The target was an ABM domain-containing protein from Paenibacillus.

Target sequence: MFVKMYIYHVNLTRIAEYEKIMERADKLYKRYVNYELFYMESEEDPGKFIEVQTYASEELYEIGHKLINKDPEFMDLYQSFEAVLAPHNKEIHEETLRDH

Starting minibinder sequence: DSRRELIRYAARQIRELAREAREEAGDDDETREEIEQLADQYLSLIARVLRYVGDPRTKRQAVRQILKIFPRALEAALEAAR

Folding the sequences together gives this model.
């Protein structure tokens, strides 16, 4: 299993828009790769989201993302995602979990 | 305390599902090993995600979501063996 985990803050006034972007992104990713996506908002830090993506292998992740990155819709989704991040904290923390 | 209980609950569910999948794999040693590795990976995933989630309700949501996807990973491993 290969796992990507992202932690970031969404603008509190744009959470509904963020959720639509995530739905669109999930549909795009599933066109190219078999993966699972879930995300959740922290209750103690409103607007903080933890996003988790699981892939069967790192190779499937790499092959899938090469194709995703070439899809014109991906750039539009990425720009939309950046636009809904909290205006004073646009940092995205990334963690990768690999097999031993 | 409640975090430990949640991890204990999740671990029981993961191990039970893995045991059932290993029984279904029968004497296919490669598939049984893959199932055991998946169980260890998903337990590690639970522990890692719960570090980034501070409140009990969101912790329970994280565990619920992971327990929803784990059976799909088990099914994929069993299907690949056929």
């Amino acid at each position: 299993m290969f796992v990507k985990m992202y932690i970031y803050h969404v603008n509190l006034t744009r959470i509904a828009e963020y959720e639509k972007i995530m739905e669109r992104a999930d549909k795009l990713y599933k066109r190219y790769v078999n993966y699972e996506l879930f995300y959740m908002e922290s209750e103690e830090d409103p607007g903080k989201f933890i996003e988790v993506q699981t892939y069967a292998s790192e190779e499937l992740y790499e092959i899938g993302h090469k194709l995703i990155n070439k899809d014109p819709e991906f750039m539009d989704l990425y720009q939309s995602f950046e636009a809904v991040l909290a205006p004073h904290n646009k940092e995205i923390h990334e963690e990768t979990l690999r097999d031993h | 305390d409640s975090r430990r209980e949640l991890i204990r609950y999740a671990a029981r569910q993961i191990r039970e599902l893995a045991r059932e999948a290993r029984e279904e794999a029968g004497d296919d040693d490669e598939t049984r090993e893959e199932i055991e590795q998946l169980a260890d990976q998903y337990l590690s995933l639970i522990a890692r995600v719960l570090r980034y989630v501070g409140d009990p309700r969101t912790k329970r949501q994280a565990v619920r979501q992971i327990l929803k996807i784990f059976p799909r990973a088990l099914e994929a491993a069993l299907e690949a063996a056929r």

Effects on binding were judged from predicted complexes, so structures and outcomes alike were computed, not measured.

The first design carried the binder edits Ile7→Val/Arg22→Leu and ranked about the same as the starting sequence, which remained the current lead. Both positions lay in helix 1 and made no persistent contact with the target before or after editing, which probably explained why even the removal of a charge mattered so little.

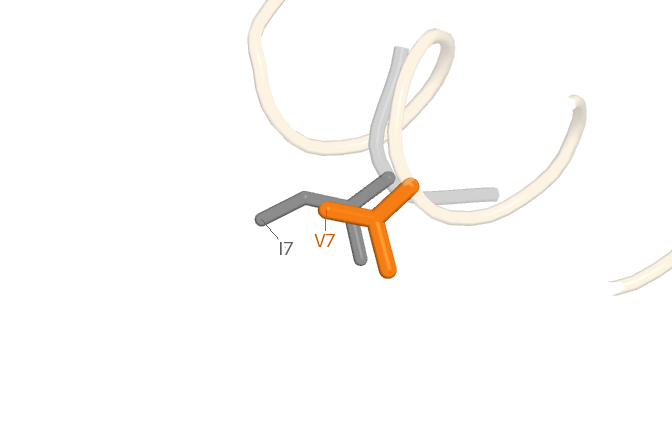
Binder edit Ile7→Val, with the old side chain gray and the new one orange; target residues, blue in close-ups, are too distant to appear here. Only one of the repeated predictions is pictured each time, with dashes for its possible hydrogen bonds; the text counts only contacts that most of the models share.

Gly54→Asn was predicted to be tolerated, but offered no advantage and was not kept. In the binder loop between helices 2 and 3, glycine and asparagine alike only grazed target Glu44. The loop apparently had room for a polar side chain without providing it a useful partner.

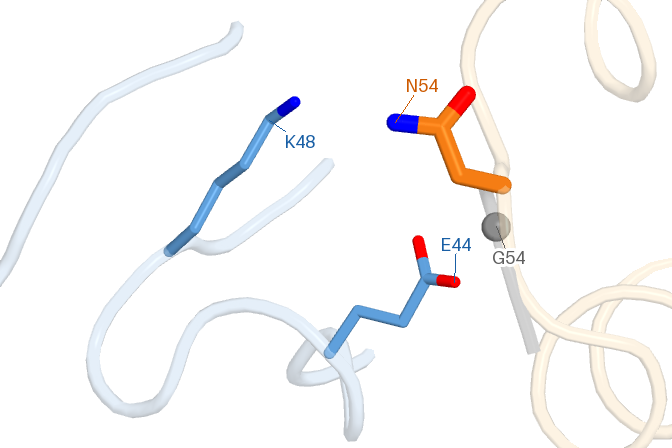
Binder edit Gly54→Asn beside target Glu44 and Lys48.

Ala62→Glu/Arg72→Val, in helix 3, gave a far poorer predicted binder. In the current lead, Ala62 rested against target Met40 and Arg72 formed a salt bridge with target Glu36. The variant could not be placed reliably on the target, leaving its contacts unknown. Crowding a carboxylate against methionine and removing an ion pair were both plausible costs.

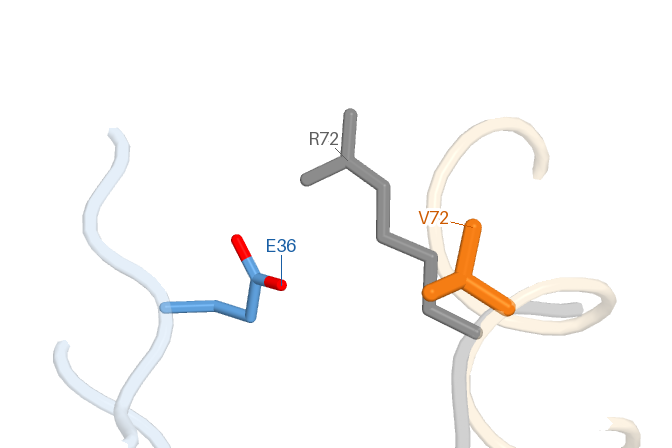
Binder edit Arg72→Val near target Glu36, with the variant superimposed on the earlier design's pose.

Thr58→Val/Ala62→Leu also ranked far worse and yielded no dependable binding geometry. Both original helix 3 residues had touched target Met40, and Thr58 had hydrogen-bonded to the backbone of target Glu41. Ala62 had been enlarged in this design and the previous one, suggesting limited space there, although neither tested that change alone.

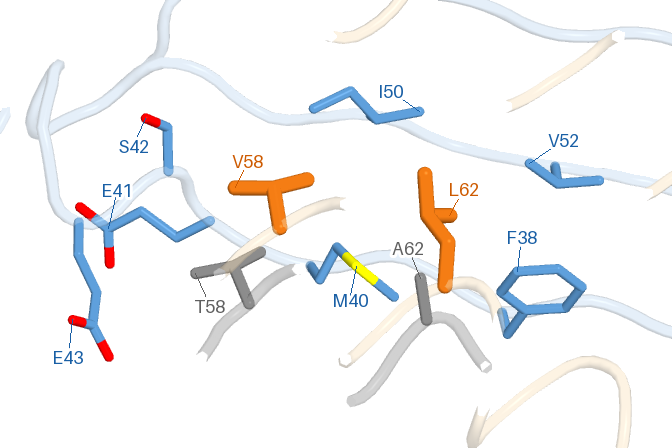
Binder edits Thr58→Val/Ala62→Leu with target residues including Phe38, Met40 and Glu41.

With Tyr42→His/Gln65→Lys, the design ranked better and became the current lead. In helix 2, histidine preserved the tyrosine's contact with target Met1. In helix 3, lysine lay against target Phe38, as glutamine had, and also reached target Met40. Its longer aliphatic stem may have suited this hydrophobic patch, but the gain could not be assigned to either edit.

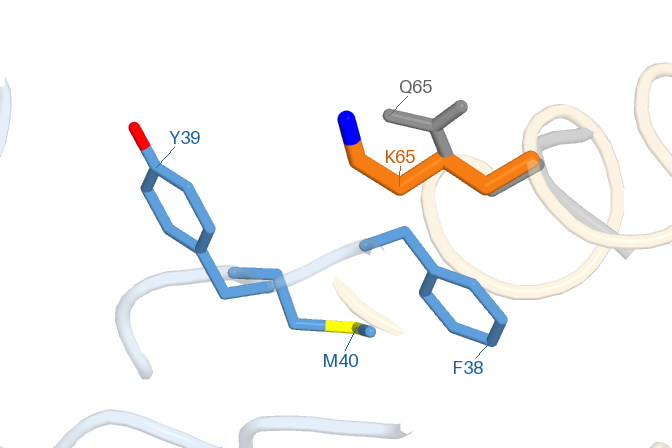
Binder edit Gln65→Lys alongside target Phe38, Tyr39 and Met40.

Arg48→Lys/Arg72→Glu was predicted to be severely damaging. Arg48, in helix 2, had lain across target Met5 and Leu97; lysine retained Leu97 and formed a salt bridge with target Glu95, but lost Met5. At binder position 72, the salt bridge to target Glu36 gave way to neighboring negative charges. That repulsion was a likely contributor, though the edits were not separated.

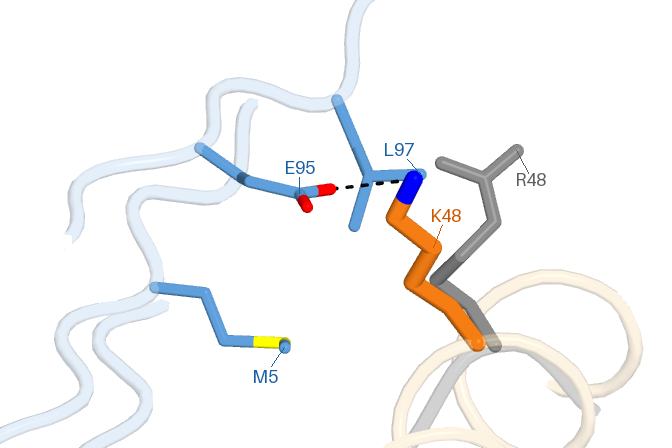
Binder edit Arg48→Lys with target Met5, Glu95 and Leu97.

The single edit Thr58→Leu ranked far worse than the current lead. Threonine's contact with target Met40 and its hydrogen bond to the Glu41 backbone were replaced by packing against target Ser42. Binder Asp55 also lost its hydrogen bond to the backbone of target Glu43, suggesting that a bulky nonpolar residue here disturbed the adjoining loop.

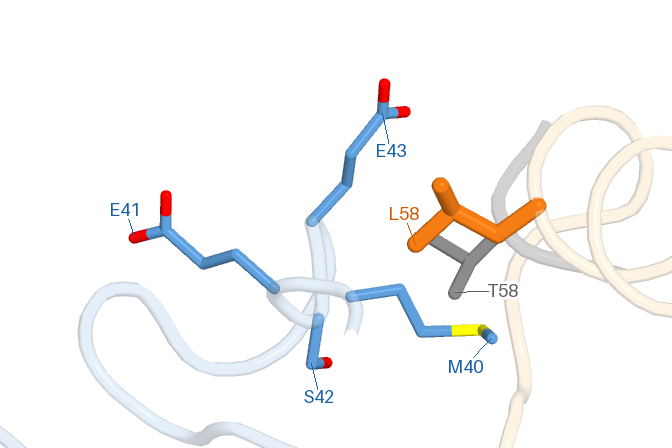
Binder edit Thr58→Leu beside the target segment from Met40 to Glu43.

A design carrying His42→Trp was expected to be a much weaker binder. Either ring contacted target Met1. Elsewhere, binder Lys65 gained a hydrogen bond to the backbone of target Tyr39, while binder Thr58 lost its bond to target Glu41. These shifts did not readily explain so large a penalty, although the indole may have been too bulky for the site.

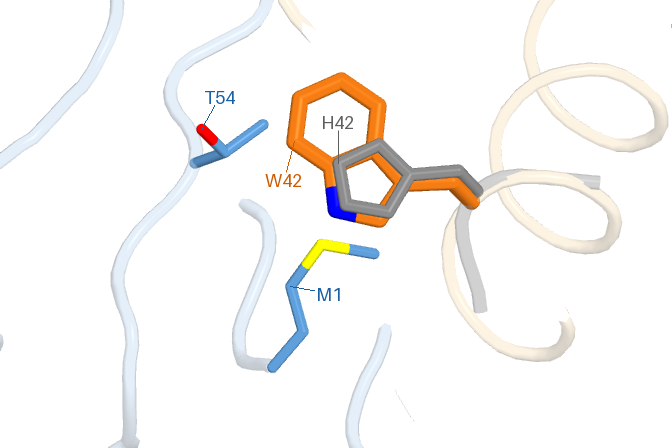
Binder edit His42→Trp near target Met1 and Thr54.

Tyr52→His, in helix 2, produced a better predicted binder and was carried forward. Histidine gave up the tyrosine's contact with target His93 but still lay against Met5, Ile7 and Glu95 and hydrogen-bonded to Glu95. Its backbone gained a hydrogen bond to target Lys48, so the smaller polar ring may have allowed a closer fit. The bond from binder Thr58 to target Glu41 disappeared here too, and was evidently dispensable.

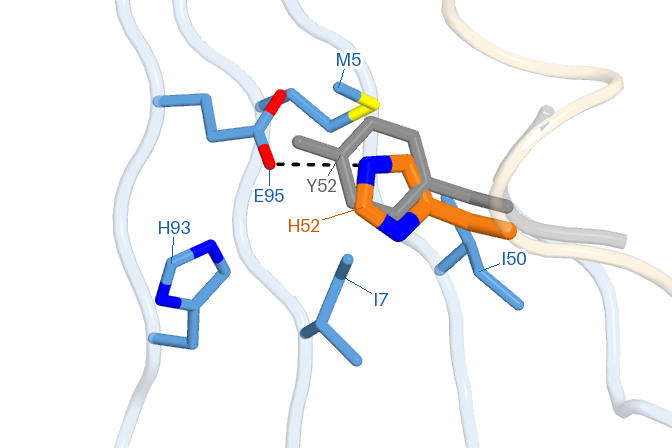
Binder edit Tyr52→His among target Met5, Ile7, Ile50, His93 and Glu95.

His42→Ala/Lys65→Gly ranked far worse than this new lead. Alanine scarcely reached target Met1, on which histidine had rested, and glycine only brushed target Phe38, where lysine had covered both Phe38 and Met40. Lost packing at either site could have been responsible, and the flexibility of glycine may also have destabilized helix 3.

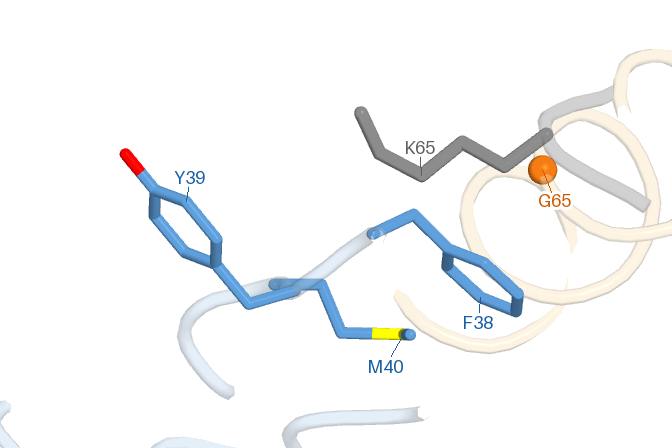
Binder edit Lys65→Gly opposite target Phe38, Tyr39 and Met40.

Leu45→Ala/Gly54→Ala was predicted to be highly damaging, and no reliable complex emerged. In the current lead, Leu45 projected from helix 2 onto target Met1, Val3 and Val52, while the Gly54 backbone hydrogen-bonded to target Glu44. Because position 54 had earlier accepted asparagine, loss of the leucine's hydrophobic bulk seemed the likelier cause.

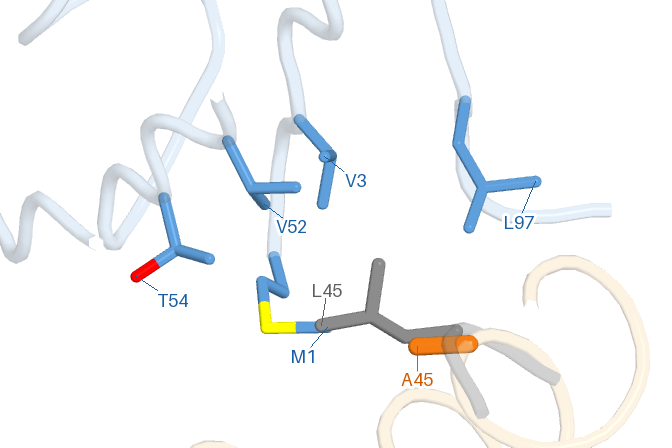
Binder edit Leu45→Ala, overlaid on the earlier design's pose, with target residues including Met1, Val3 and Val52.

The Leu45→Val/Asp55→Phe design was likewise a far poorer predicted binder. Of the leucine's target partners, the shorter valine retained only Val3. In the loop, phenylalanine lay against target Glu43 and Glu44 and removed a close approach of like charges, but could not reproduce the aspartate's hydrogen bond to the Glu43 backbone. Reduced packing, lost polar anchoring or both may have outweighed that relief.

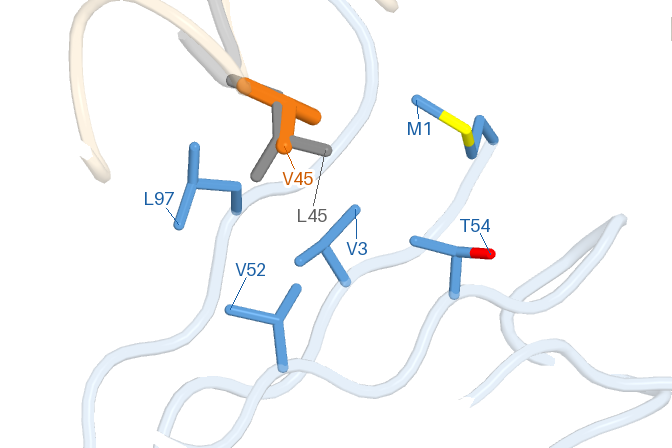
Binder edit Leu45→Val with target Met1, Val3, Val52, Thr54 and Leu97.

Introducing Lys65→Met/Ile66→Leu made the design rank far worse. Methionine kept the lysine's contact with target Phe38 but not with Met40, and leucine, unlike the isoleucine that had met Phe38, found no lasting partner. Binder Thr58 and Ile69 also lost contact with target Met40 and Glu36, respectively. Side-chain shape along helix 3 thus appeared to matter more than hydrophobicity alone.

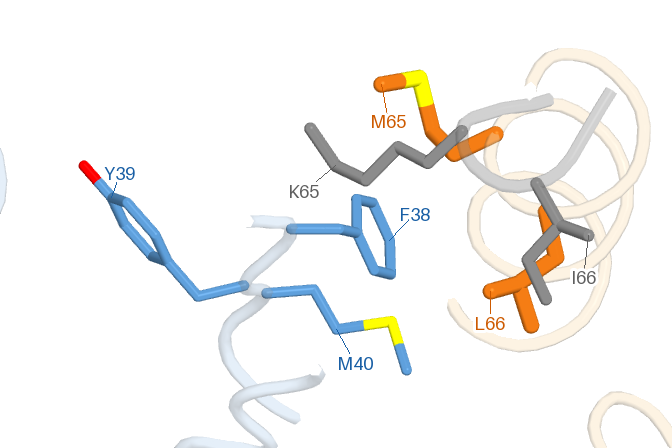
Binder edits Lys65→Met/Ile66→Leu facing target Phe38, Tyr39 and Met40.

Arg48→Val was expected to give a weaker binder and was not retained. Valine made nonpolar contacts with target Met5 and Leu97, whereas arginine had combined packing against Met5 with a salt bridge to target Glu95. The site seemed to favor a long side chain offering both an aliphatic stem and a positive tip.

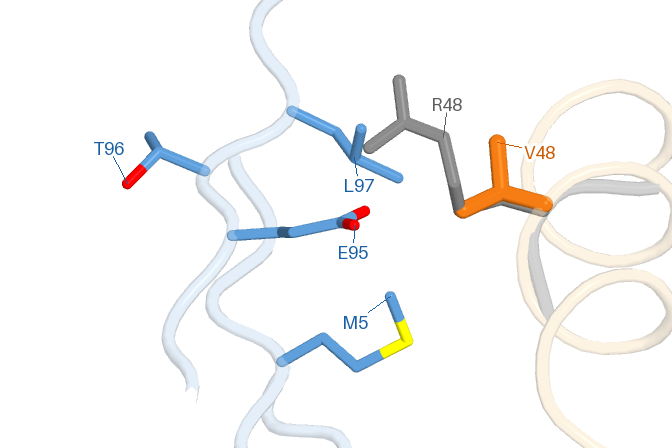
Binder edit Arg48→Val near target Met5, Glu95, Thr96 and Leu97.

Thr58→Ser/Ile66→Val was predicted to be advantageous, and this design became the current lead. Serine exchanged the threonine's contact with target Met40 for a hydrogen bond to the backbone of target Glu43, while valine maintained the contact with target Phe38. In the binder loop, Val53 now touched target Ser42, and Asp55 gained a hydrogen bond to the backbone of target Glu44, although binder Leu45 lost contact with target Val3. The smaller residues may have let the loop settle closer, but their separate contributions were unresolved.

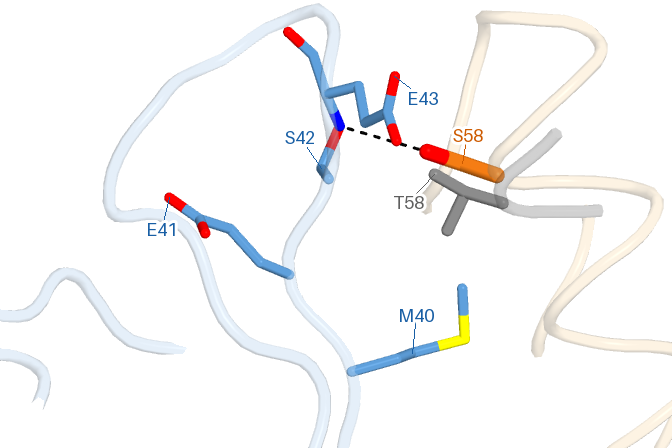
Binder edit Thr58→Ser beside target Met40, Glu41, Ser42 and Glu43.

On that background, Arg48→Val/Gln61→Glu ranked worse. Valine preserved the packing against target Met5 and Leu97 but again forfeited the salt bridge to Glu95. Binder position 61, in helix 3, contacted target Met40 as either glutamine or glutamate. The earlier result for Arg48→Val alone suggested that the missing ion pair could account for the decline.

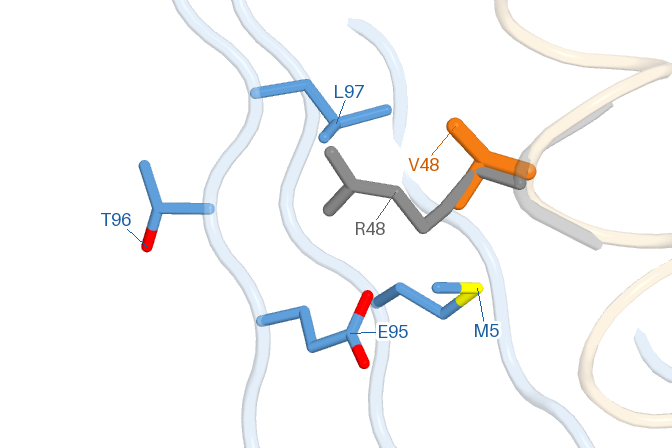
Binder edit Arg48→Val with target Met5 and the stretch from Glu95 to Leu97.

Gly54→His/Asp55→Ser left the ranking essentially unchanged, and the current lead stood. Histidine kept the glycine's backbone hydrogen bond to target Glu44 and added packing against it. Serine hydrogen-bonded to target Glu43 and Glu44, replacing the aspartate's bonds to their backbones and removing its unfavorable charge, while binder Val53 lost contact with target Ser42. One polar arrangement apparently substituted for another.

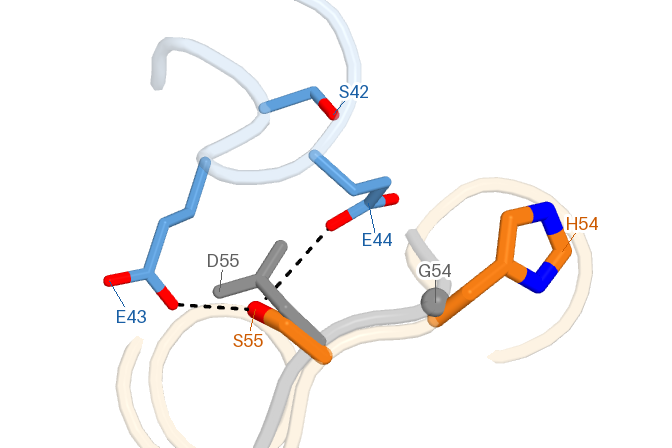
Binder edits Gly54→His/Asp55→Ser next to target Ser42, Glu43 and Glu44.

The best design overall combined Tyr42→His/Tyr52→His/Thr58→Ser/Gln65→Lys/Ile66→Val. It was a far better predicted binder than the starting sequence, and its interface was modelled with confidence.

Final sequence: DSRRELIRYAARQIRELAREAREEAGDDDETREEIEQLADQHLSLIARVLRHVGDPRSKRQAVRKVLKIFPRALEAALEAAR

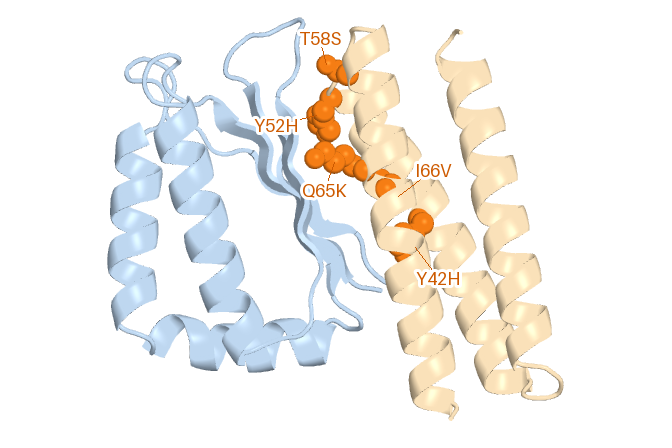
The final complex, with the target pale blue, the binder pale orange and side chains that differ from the start shown as orange spheres.

Taken together, the predictions favored a binder that covered the hydrophobic residues of the target's strands with helices 2 and 3 and met the surrounding acidic residues with polar or positive groups. On helix 2, this meant leucine at 45 against target Val52, arginine at 48 spanning target Met5, Leu97 and Glu95, and histidine at 52 beside target Met5 and Ile7. Binder Gln41 and a modest ring at 42 covered target Met1. The loop accepted some variation in designs that preserved hydrogen bonding to target Glu43 and Glu44.

On helix 3, the favored combination was a small hydroxyl side chain at 58, alanine at 62 against target Met40, and lysine at 65, valine at 66 and isoleucine at 69 around target Phe38. Binder Arg57 and Arg72 paired with target Glu43 and Glu36, respectively. Single edits argued against tryptophan at 42, leucine at 58 and valine at 48. Paired edits, less conclusively, argued against shortening Leu45, enlarging Ala62, stripping the side chains at 42 and 65, placing leucine at 66, and removing or reversing the positive charge at 72.